A binder for this PqqD family protein, from an uncultured Fusobacterium species, faces a mixed chemical surface. Hydrophobic side chains lie beside charged ones and exposed backbone, and covering any polar group costs it contact with water. Which side chains should a 94-residue minibinder offer in return? All structures and binding effects here are model predictions, and experiments might disagree.

Target sequence: MRLKDDFILHNTGEEFIIIAIGEATKNFNGIIKLNNMGGEIVELLATDISEEDIIKAIVEKYEVEYETAKEDILNLLDSLRTAGVILD

Starting binder: QKKKKLSKKYSEKKDHKYILRILIDQFKSWFKDKLDDDELKKAFKEFDEIEKNVDSFSEKEAKKYVKKVLKIMRKFSKPYYKTDNNVTIYPPEN

This is the structural model for those sequences.
Amino acid sequence: MRLKDDFILHNTGEEFIIIAIGEATKNFNGIIKLNNMGGEIVELLATDISEEDIIKAIVEKYEVEYETAKEDILNLLDSLRTAGVILD
Amino acid sequence: QKKKKLSKKYSEKKDHKYILRILIDQFKSWFKDKLDDDELKKAFKEFDEIEKNVDSFSEKEAKKYVKKVLKIMRKFSKPYYKTDNNVTIYPPEN
Repeated sequence: MRLKDDFILHNTGEEFIIIAIGEATKNFNGIIKLNNMGGEIVELLATDISEEDIIKAIVEKYEVEYETAKEDILNLLDSLRTAGVILD
Repeated sequence: QKKKKLSKKYSEKKDHKYILRILIDQFKSWFKDKLDDDELKKAFKEFDEIEKNVDSFSEKEAKKYVKKVLKIMRKFSKPYYKTDNNVTIYPPEN
């Protein structure tokens, strides 16, 4: 899975945002706001990556319980899929 | 290691002036047919001035204006989607 090429991630210094460019502007209206952890997850989506590898990277960085992190990460990824910014 | 490969892809799209132009263009596209609202007219005038001057902005100024433009854009957003993982979607009003 990865972020679609016609969406960009930008760090404003206060938050991360995802915005549509090019063809995506025809079918996506809005701005996605992410906290720092959400933005770091989407940074991993710059190239193809598995959900398991995303979970491992976040668990290692934040020293949180695996099952708690897995649930939160899968919920985030489902939200991004629903928004239409993920390429599976 | 992996971050270096990712930063090449993101560095081409990290320019705050580039992001600032995209945000303003999208806002204008969303609301071009709704300019009977005084607050929208005011936002369009402010964004026009930003676009006129953006080539002369320092990196610090461009970053400041990205934040300002985002705050203004959110005033004209419909109810948004939230999760416990802090994903918020700010769709424009119809």

Each candidate makes replacements in the binder and is compared with the baseline, the best design so far.

## Candidate 1: two isoleucines

Binder Ile19 rests against target Ile8, His10 and Ile19, while binder Ile89 grazes target Phe28, Ile31, Ile32 and Ala83. What follows from I19K and I89R?

Result: The pair is predicted to be severely damaging, and no reliable bound arrangement emerges. Both replacements bring charge to largely nonpolar surfaces, so either could be responsible.

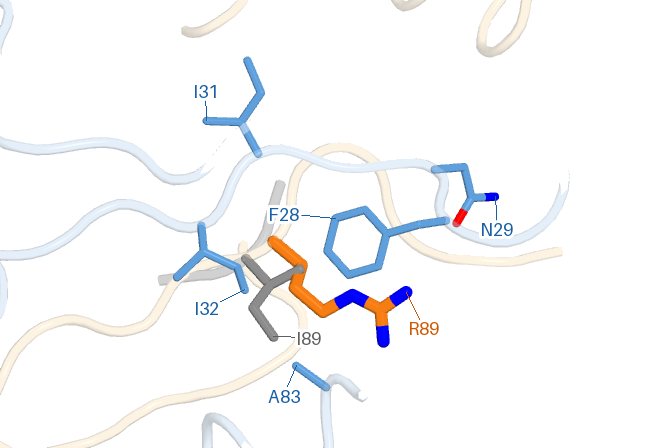
I89R near target Phe28, Ile31, Ile32 and Ala83, with the old side chain gray, the new one orange and target residues blue. These views use one predicted model apiece and draw its polar contacts as dashes; the text follows the consensus of the predictions, so the two can differ.

## Candidate 2: the strand and its approach

Binder Val87 contacts target Leu34 and Leu76. Binder Thr83 brushes target Ser79, binder Pro91 brushes target Asn29 and Gly30, and binder Tyr81 has no steady partner. How do Y81I, T83N, V87L and P91M fare?

Result: They are predicted to stabilize the complex, and all enter the baseline. Leu87 additionally reaches target Ile32, Ser79 and Leu80, while Asn83 hydrogen-bonds to target Ser79 and the Asn75 backbone. Better filling of a hydrophobic pocket may contribute, though no replacement is isolated.

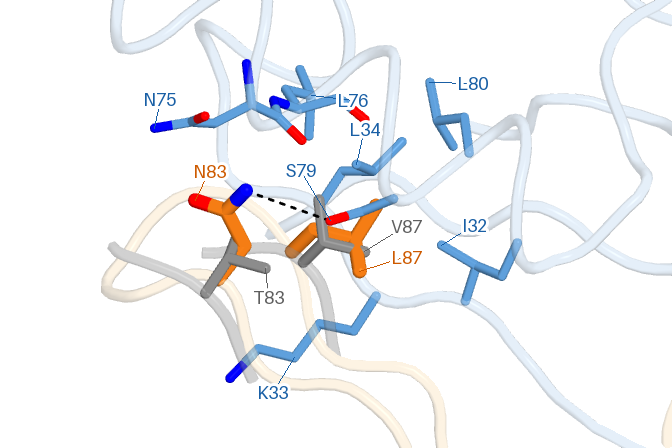
V87L and T83N with target Ile32, Leu34, Asn75, Leu76, Ser79 and Leu80.

## Candidate 3: helices and strand

Binder Leu70 covers target Ile17 and Ile31, and binder Leu87 occupies its pocket. Binder Arg74 forms a salt bridge with target Glu15 near the like-charged Lys33; binder Glu12 lacks steady contact. What do E12L, L70Q, R74Q and L87K do?

Result: The predicted effect is strongly deleterious, leaving the binder's placement uncertain. Burying lysine's charge at 87 is a likely cost, as is losing hydrophobic cover at 70.

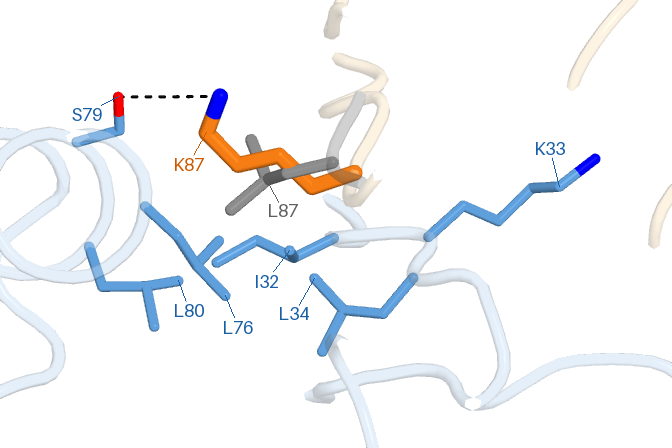
L87K with target Ile32, Leu34, Leu76 and Leu80.

## Candidate 4: positions 22 and 74

Binder Ile22 touches target Ile19 and Ile21, and binder Arg74 pairs with target Glu15. What happens with I22V and R74W?

Result: This candidate is predicted to destabilize the complex. Val22 loses target Ile21. Trp74 hydrogen-bonds to target Glu15 and lies against Ile31 and Lys33, but binder Lys67 loses its salt bridge to target Glu14. The ring's added contacts apparently do not offset the losses.

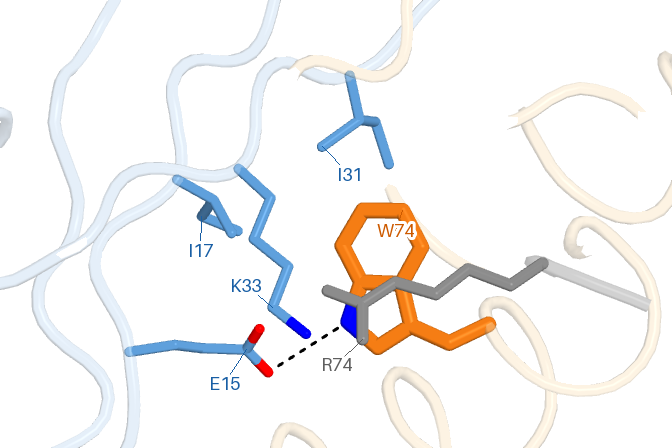
R74W with target Glu15, Ile17, Ile31 and Lys33.

## Candidate 5: aromatic exchanges

Binder Lys3 has no steady partner, binder Tyr18 meets target Ile8, and binder Met73 meets target Ile31. How do K3Y, Y18E and M73F compare?

Result: The set is predicted to be neutral and is not retained. Tyr3 finds target Leu44 and Ala57, Glu18 loses contact, and Phe73 keeps target Ile31. Gains and losses may cancel, or these positions may matter little.

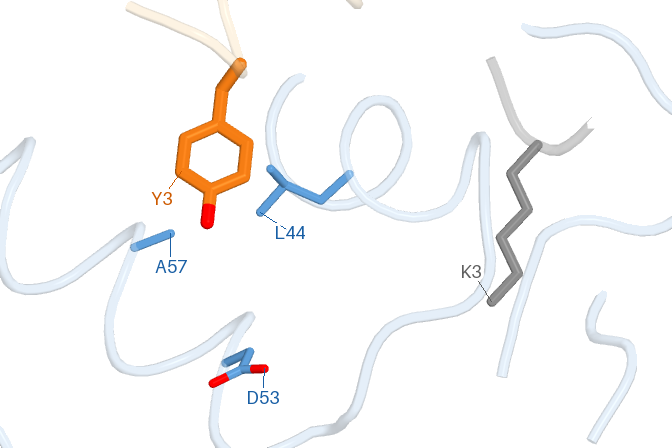
K3Y near target Leu44, Asp53 and Ala57, with the old binder overlaid on the new pose.

## Candidate 6: two glutamines

Binder Arg74 pairs with target Glu15, and binder Asn86 hydrogen-bonds to target Asn35, including backbone to backbone. What is the effect of R74Q and N86Q?

Result: Both together are predicted to be tolerated, without displacing the baseline. Gln74 hydrogen-bonds to target Lys33. Gln86 keeps the backbone pairing and reaches target Asp72 and Leu76. The salt bridge at 74 seems dispensable, perhaps because repulsion from target Lys33 offsets it.

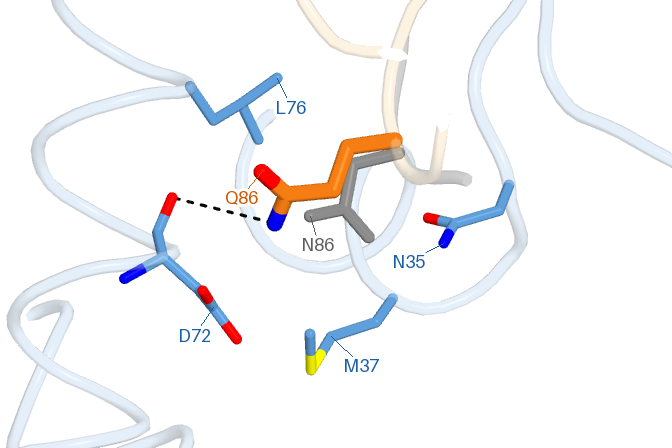
N86Q with target Asn35, Met37, Asp72 and Leu76.

## Candidate 7: helical positions

Binder Lys14 grazes target His10, and binder Tyr18 touches target Ile8. Binder Ile22 spans target Ile19 and Ile21, while binder Arg74 pairs with target Glu15. What comes of K14R, Y18E, I22P and R74G?

Result: A large destabilization is predicted. Arg14 reaches target Ile8, Pro22 keeps only target Ile21, and Glu18 and Gly74 have no steady partners. Proline and glycine both disfavor helices, making them likelier culprits than Glu18, which also appears in neutral candidate 5.

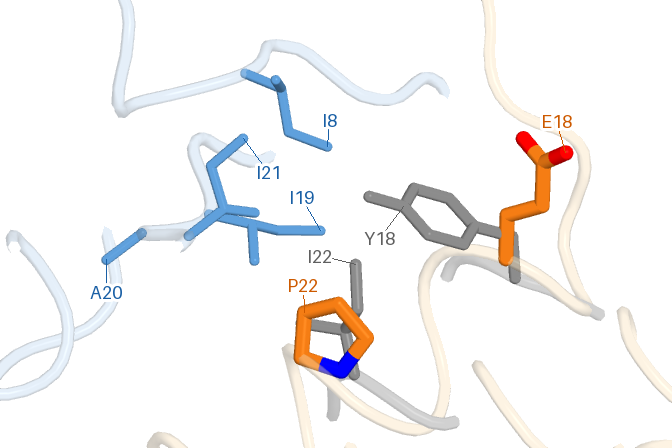
I22P and Y18E with target Ile8, Ile19, Ala20 and Ile21.

## Candidate 8: two lysines

Binder Lys13 has no steady contact in this baseline, whereas binder Lys67 lies against target Glu14 in a salt bridge. How do K13L and K67I affect the complex?

Result: The pair is predicted to be advantageous and joins the baseline. Leu13 touches target Asn11, Ile67 still contacts target Glu14, and binder Val66 gains target Thr12. A close fit against this loop may be worth more than an exposed ion pair, although the replacements cannot be separated.

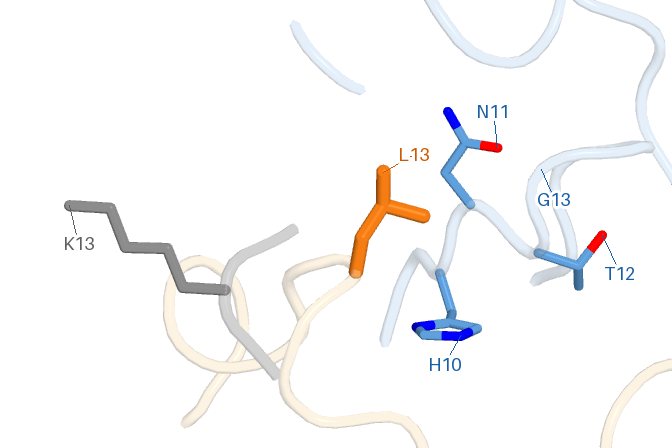
K13L near target His10, Asn11, Thr12 and Gly13, with the old binder overlaid on the new pose.

## Candidate 9: aliphatic shapes

Binder Leu6 lacks a steady partner, binder Ile67 touches target Glu14, and binder Leu87 sits among target Ile32, Leu34, Leu76, Ser79 and Leu80. What do L6I, I67A and L87I bring?

Result: The prediction is that they are damaging. Ile6 remains unengaged and Ile87 keeps the same neighbors, but Ala67 no longer reaches target Glu14. That loss is a plausible cause, though altered branching at 87 could also matter.

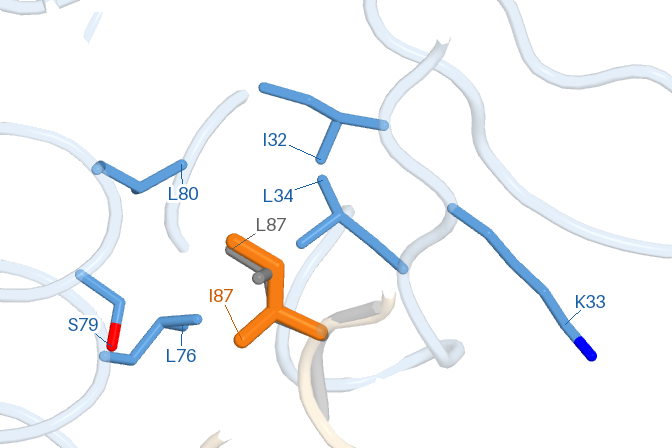
L87I with target Ile32, Leu34, Leu76, Ser79 and Leu80.

## Candidate 10: positions 5, 16 and 73

Binder Lys5 forms a salt bridge with target Asp5, binder His16 meets target His10, and binder Met73 meets target Ile31. How does the baseline respond to K5R, H16L and M73Y?

Result: These are predicted to be highly deleterious. Arg5 loses the salt bridge, and Leu16 only skims target His10. Tyr73 keeps target Ile31, but binder Trp30 loses it. Since phenylalanine at 73 appears in a neutral candidate, ring size alone seems an unlikely explanation.

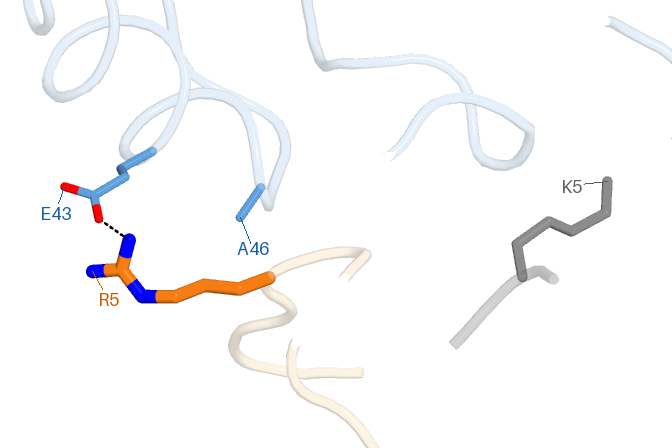
K5R near target Glu43 and Ala46, with the old binder overlaid on the new pose.

## Candidate 11: the amino terminus and fourth helix

Binder Lys5, Ile67 and Arg74 contact target Asp5, Glu14 and Glu15 respectively, with Arg74 also touching target Lys33. Binder Leu6 is unengaged. What follows from K5L, L6Y, I67Q and R74S?

Result: The combination is predicted to destabilize the complex. Gln67 keeps target Glu14 and hydrogen-bonds to the target Thr12 backbone, but Leu5 loses contact, and Tyr6 and Ser74 only graze the surface. The new bond may not repay the lost salt bridges and packing.

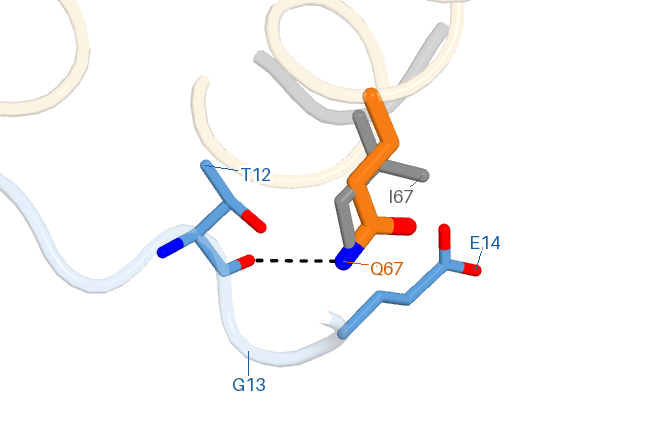
I67Q with target Thr12, Gly13 and Glu14.

## Candidate 12: the first two helices

Binder Ser11 has no steady partner, binder His16 rests on target His10, and binder Leu23 on target Ile17. How do S11Y, H16N and L23F fare?

Result: They are predicted to be very damaging. Tyr11 stays unengaged, Asn16 hydrogen-bonds to target His10, and Phe23 adds target Ile19. Binder Gln26 and Trp30 lose hydrogen bonds to the target backbone. These shifts do not readily explain so large a drop.

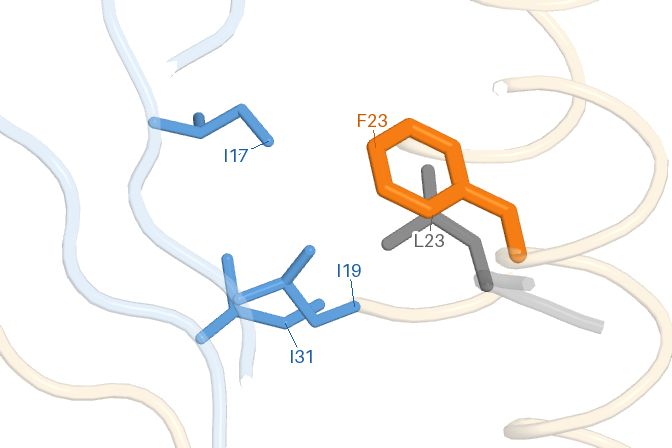
L23F with target Ile17, Ile19 and Ile31.

## Candidate 13: two phenylalanines

Binder Ile67 touches target Glu14, and binder Asn86 hydrogen-bonds to target Asn35. What happens with I67F and N86F?

Result: A deleterious effect is predicted. Phe67 adds target Thr12, and Phe86 keeps its backbone pairing while reaching target Met37, Ile41, Asp72 and Leu76. However, binder Val66 loses target Thr12 and binder Asn83 loses target Asn75. The rings may be displacing their neighbors.

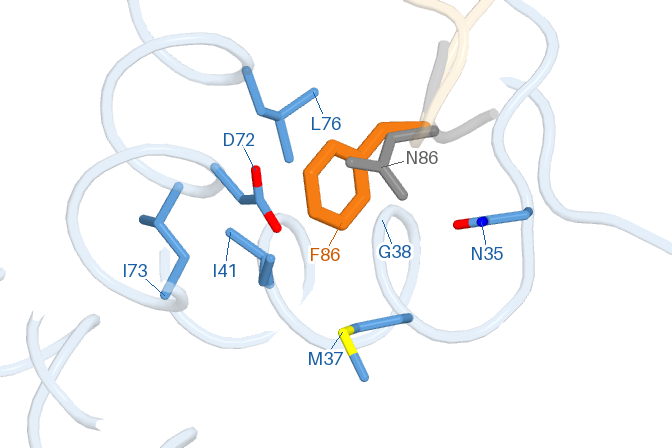
N86F with target Asn35, Met37, Ile41, Asp72 and Leu76.

## Candidate 14: positions 5, 19, 84 and 87

Binder Lys5 pairs with target Asp5, binder Ile19 touches target His10 and Ile19, binder Asp84 is unengaged, and binder Leu87 fills its pocket. What do K5H, I19S, D84N and L87G do?

Result: The complex is predicted to be greatly destabilized. His5 and Asn84 lack steady partners, and Ser19 hydrogen-bonds to target His10 but loses target Ile19. Gly87 leaves the pocket essentially empty, probably a major cost.

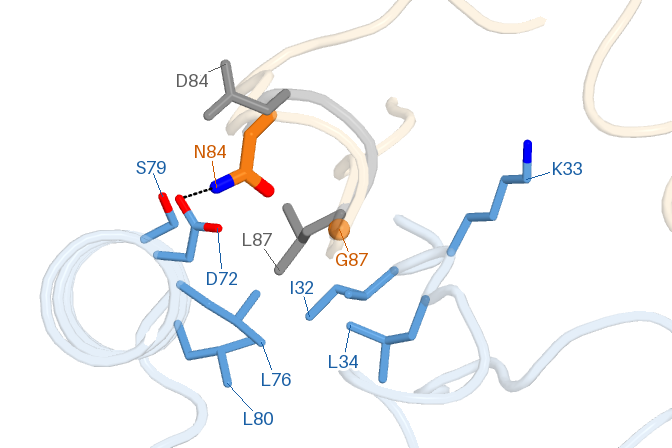
L87G and D84N with target Ile32, Leu34, Asp72, Leu76 and Leu80.

## Candidate 15: three charged residues

Binder Lys63 touches target Thr12, binder Arg74 lies between target Glu15 and Lys33, and binder Glu93 has no steady partner. What is the effect of K63Q, R74L and E93P?

Result: The set is predicted to be beneficial and becomes the baseline. Gln63 hydrogen-bonds to the target Thr12 backbone, Leu74 lightly touches target Ile31 and Lys33, and Pro93 remains unengaged. Binder Leu70 gains target Glu15. Leucine may relieve repulsion while supporting the helix, but uncharged residues at 74 also occur in neutral and damaging candidates, so credit is shared.

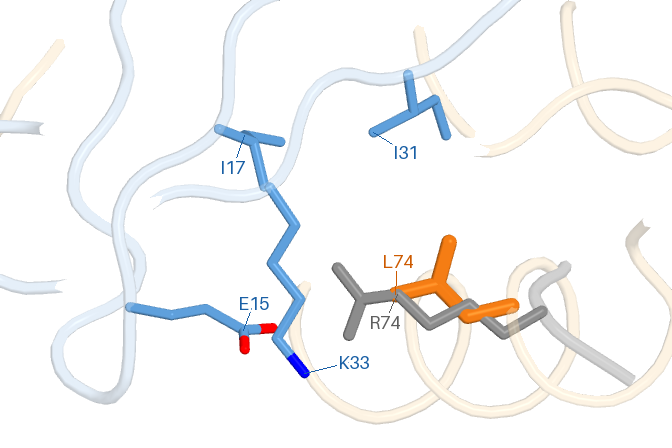
R74L with target Glu15, Ile17, Ile31 and Lys33.

## Candidate 16: positions 13, 70 and 92

Binder Leu13 now lacks steady contact, binder Leu70 covers target Glu15, Ile17 and Ile31, and binder Pro92 meets target Asn29. How do L13Q, L70H and P92L compare?

Result: They are predicted to be damaging. Gln13 gains target Ile8, Leu9 and His10, while Leu92 only brushes target Asn29. His70 hydrogen-bonds to target Glu15 but loses Ile31. As with glutamine in candidate 3, polarity at 70 may be a poor trade for hydrophobic cover.

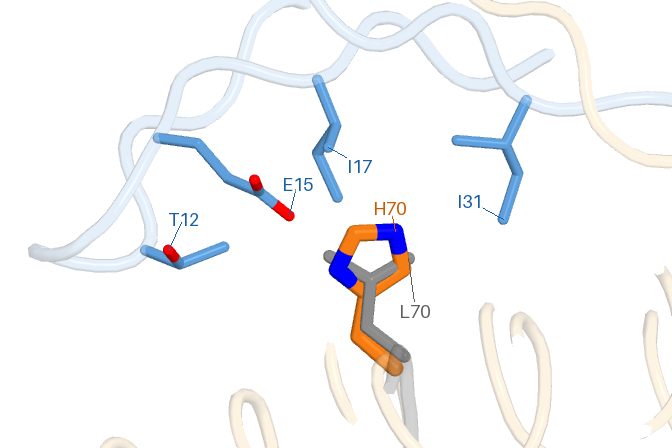
L70H with target Thr12, Glu15, Ile17 and Ile31.

## Candidate 17: neighboring residues

Binder Tyr18 touches target Ile8, and binder Ile19 touches target His10. What comes of Y18F and I19V?

Result: The pair is predicted to be neutral and is not retained. Both residues keep their partners, suggesting that neither the hydroxyl nor the extra carbon is essential.

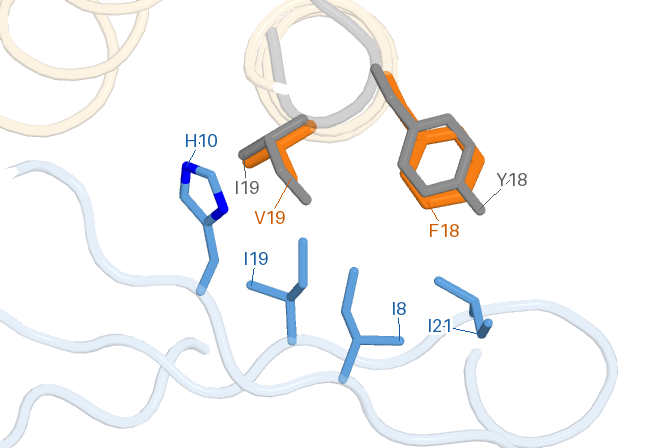
I19V and Y18F with target Ile8, His10, Ile19 and Ile21.

## What the target wants

The best design is candidate 15, carrying K13L, K63Q, K67I, R74L, Y81I, T83N, V87L, P91M and E93P. It is predicted to be far better than the start, with a confidently modelled interface.

Final binder: QKKKKLSKKYSELKDHKYILRILIDQFKSWFKDKLDDDELKKAFKEFDEIEKNVDSFSEKEAQKYVIKVLKIMLKFSKPYIKNDNNLTIYMPPN

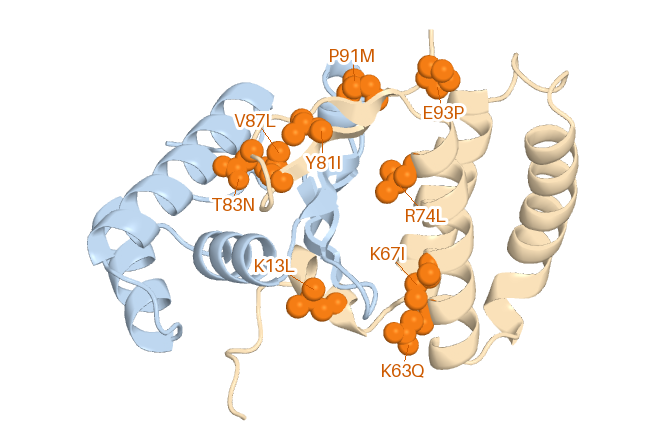
The final complex, target pale blue and binder pale orange, with side chains that differ from the start as orange spheres.

The predictions favor backbone pairing of binder Asn86, Thr88 and Tyr90 with target Asn35, Lys33 and Ile31, alongside leucine at binder position 87 in the pocket of target Ile32, Leu34, Leu76 and Leu80. They favor nonpolar side chains at binder positions 19, 22, 23, 70, 73 and 89 over the target's strands and nearby loop. Binder His16 engages target His10, while binder Gln26 and Trp30 hydrogen-bond to the backbone around target Asn29. Along the fourth helix, the preferred combination is Gln63, Ile67 and Leu74, even at the expense of salt bridges.

With the caution that replacements come in groups, the predictions argue against charge at binder positions 19, 87 and 89, polarity at 70, an emptied pocket at 87, and proline or glycine within the contacting helices. Larger rings that add contacts bring no predicted advantage in these candidates.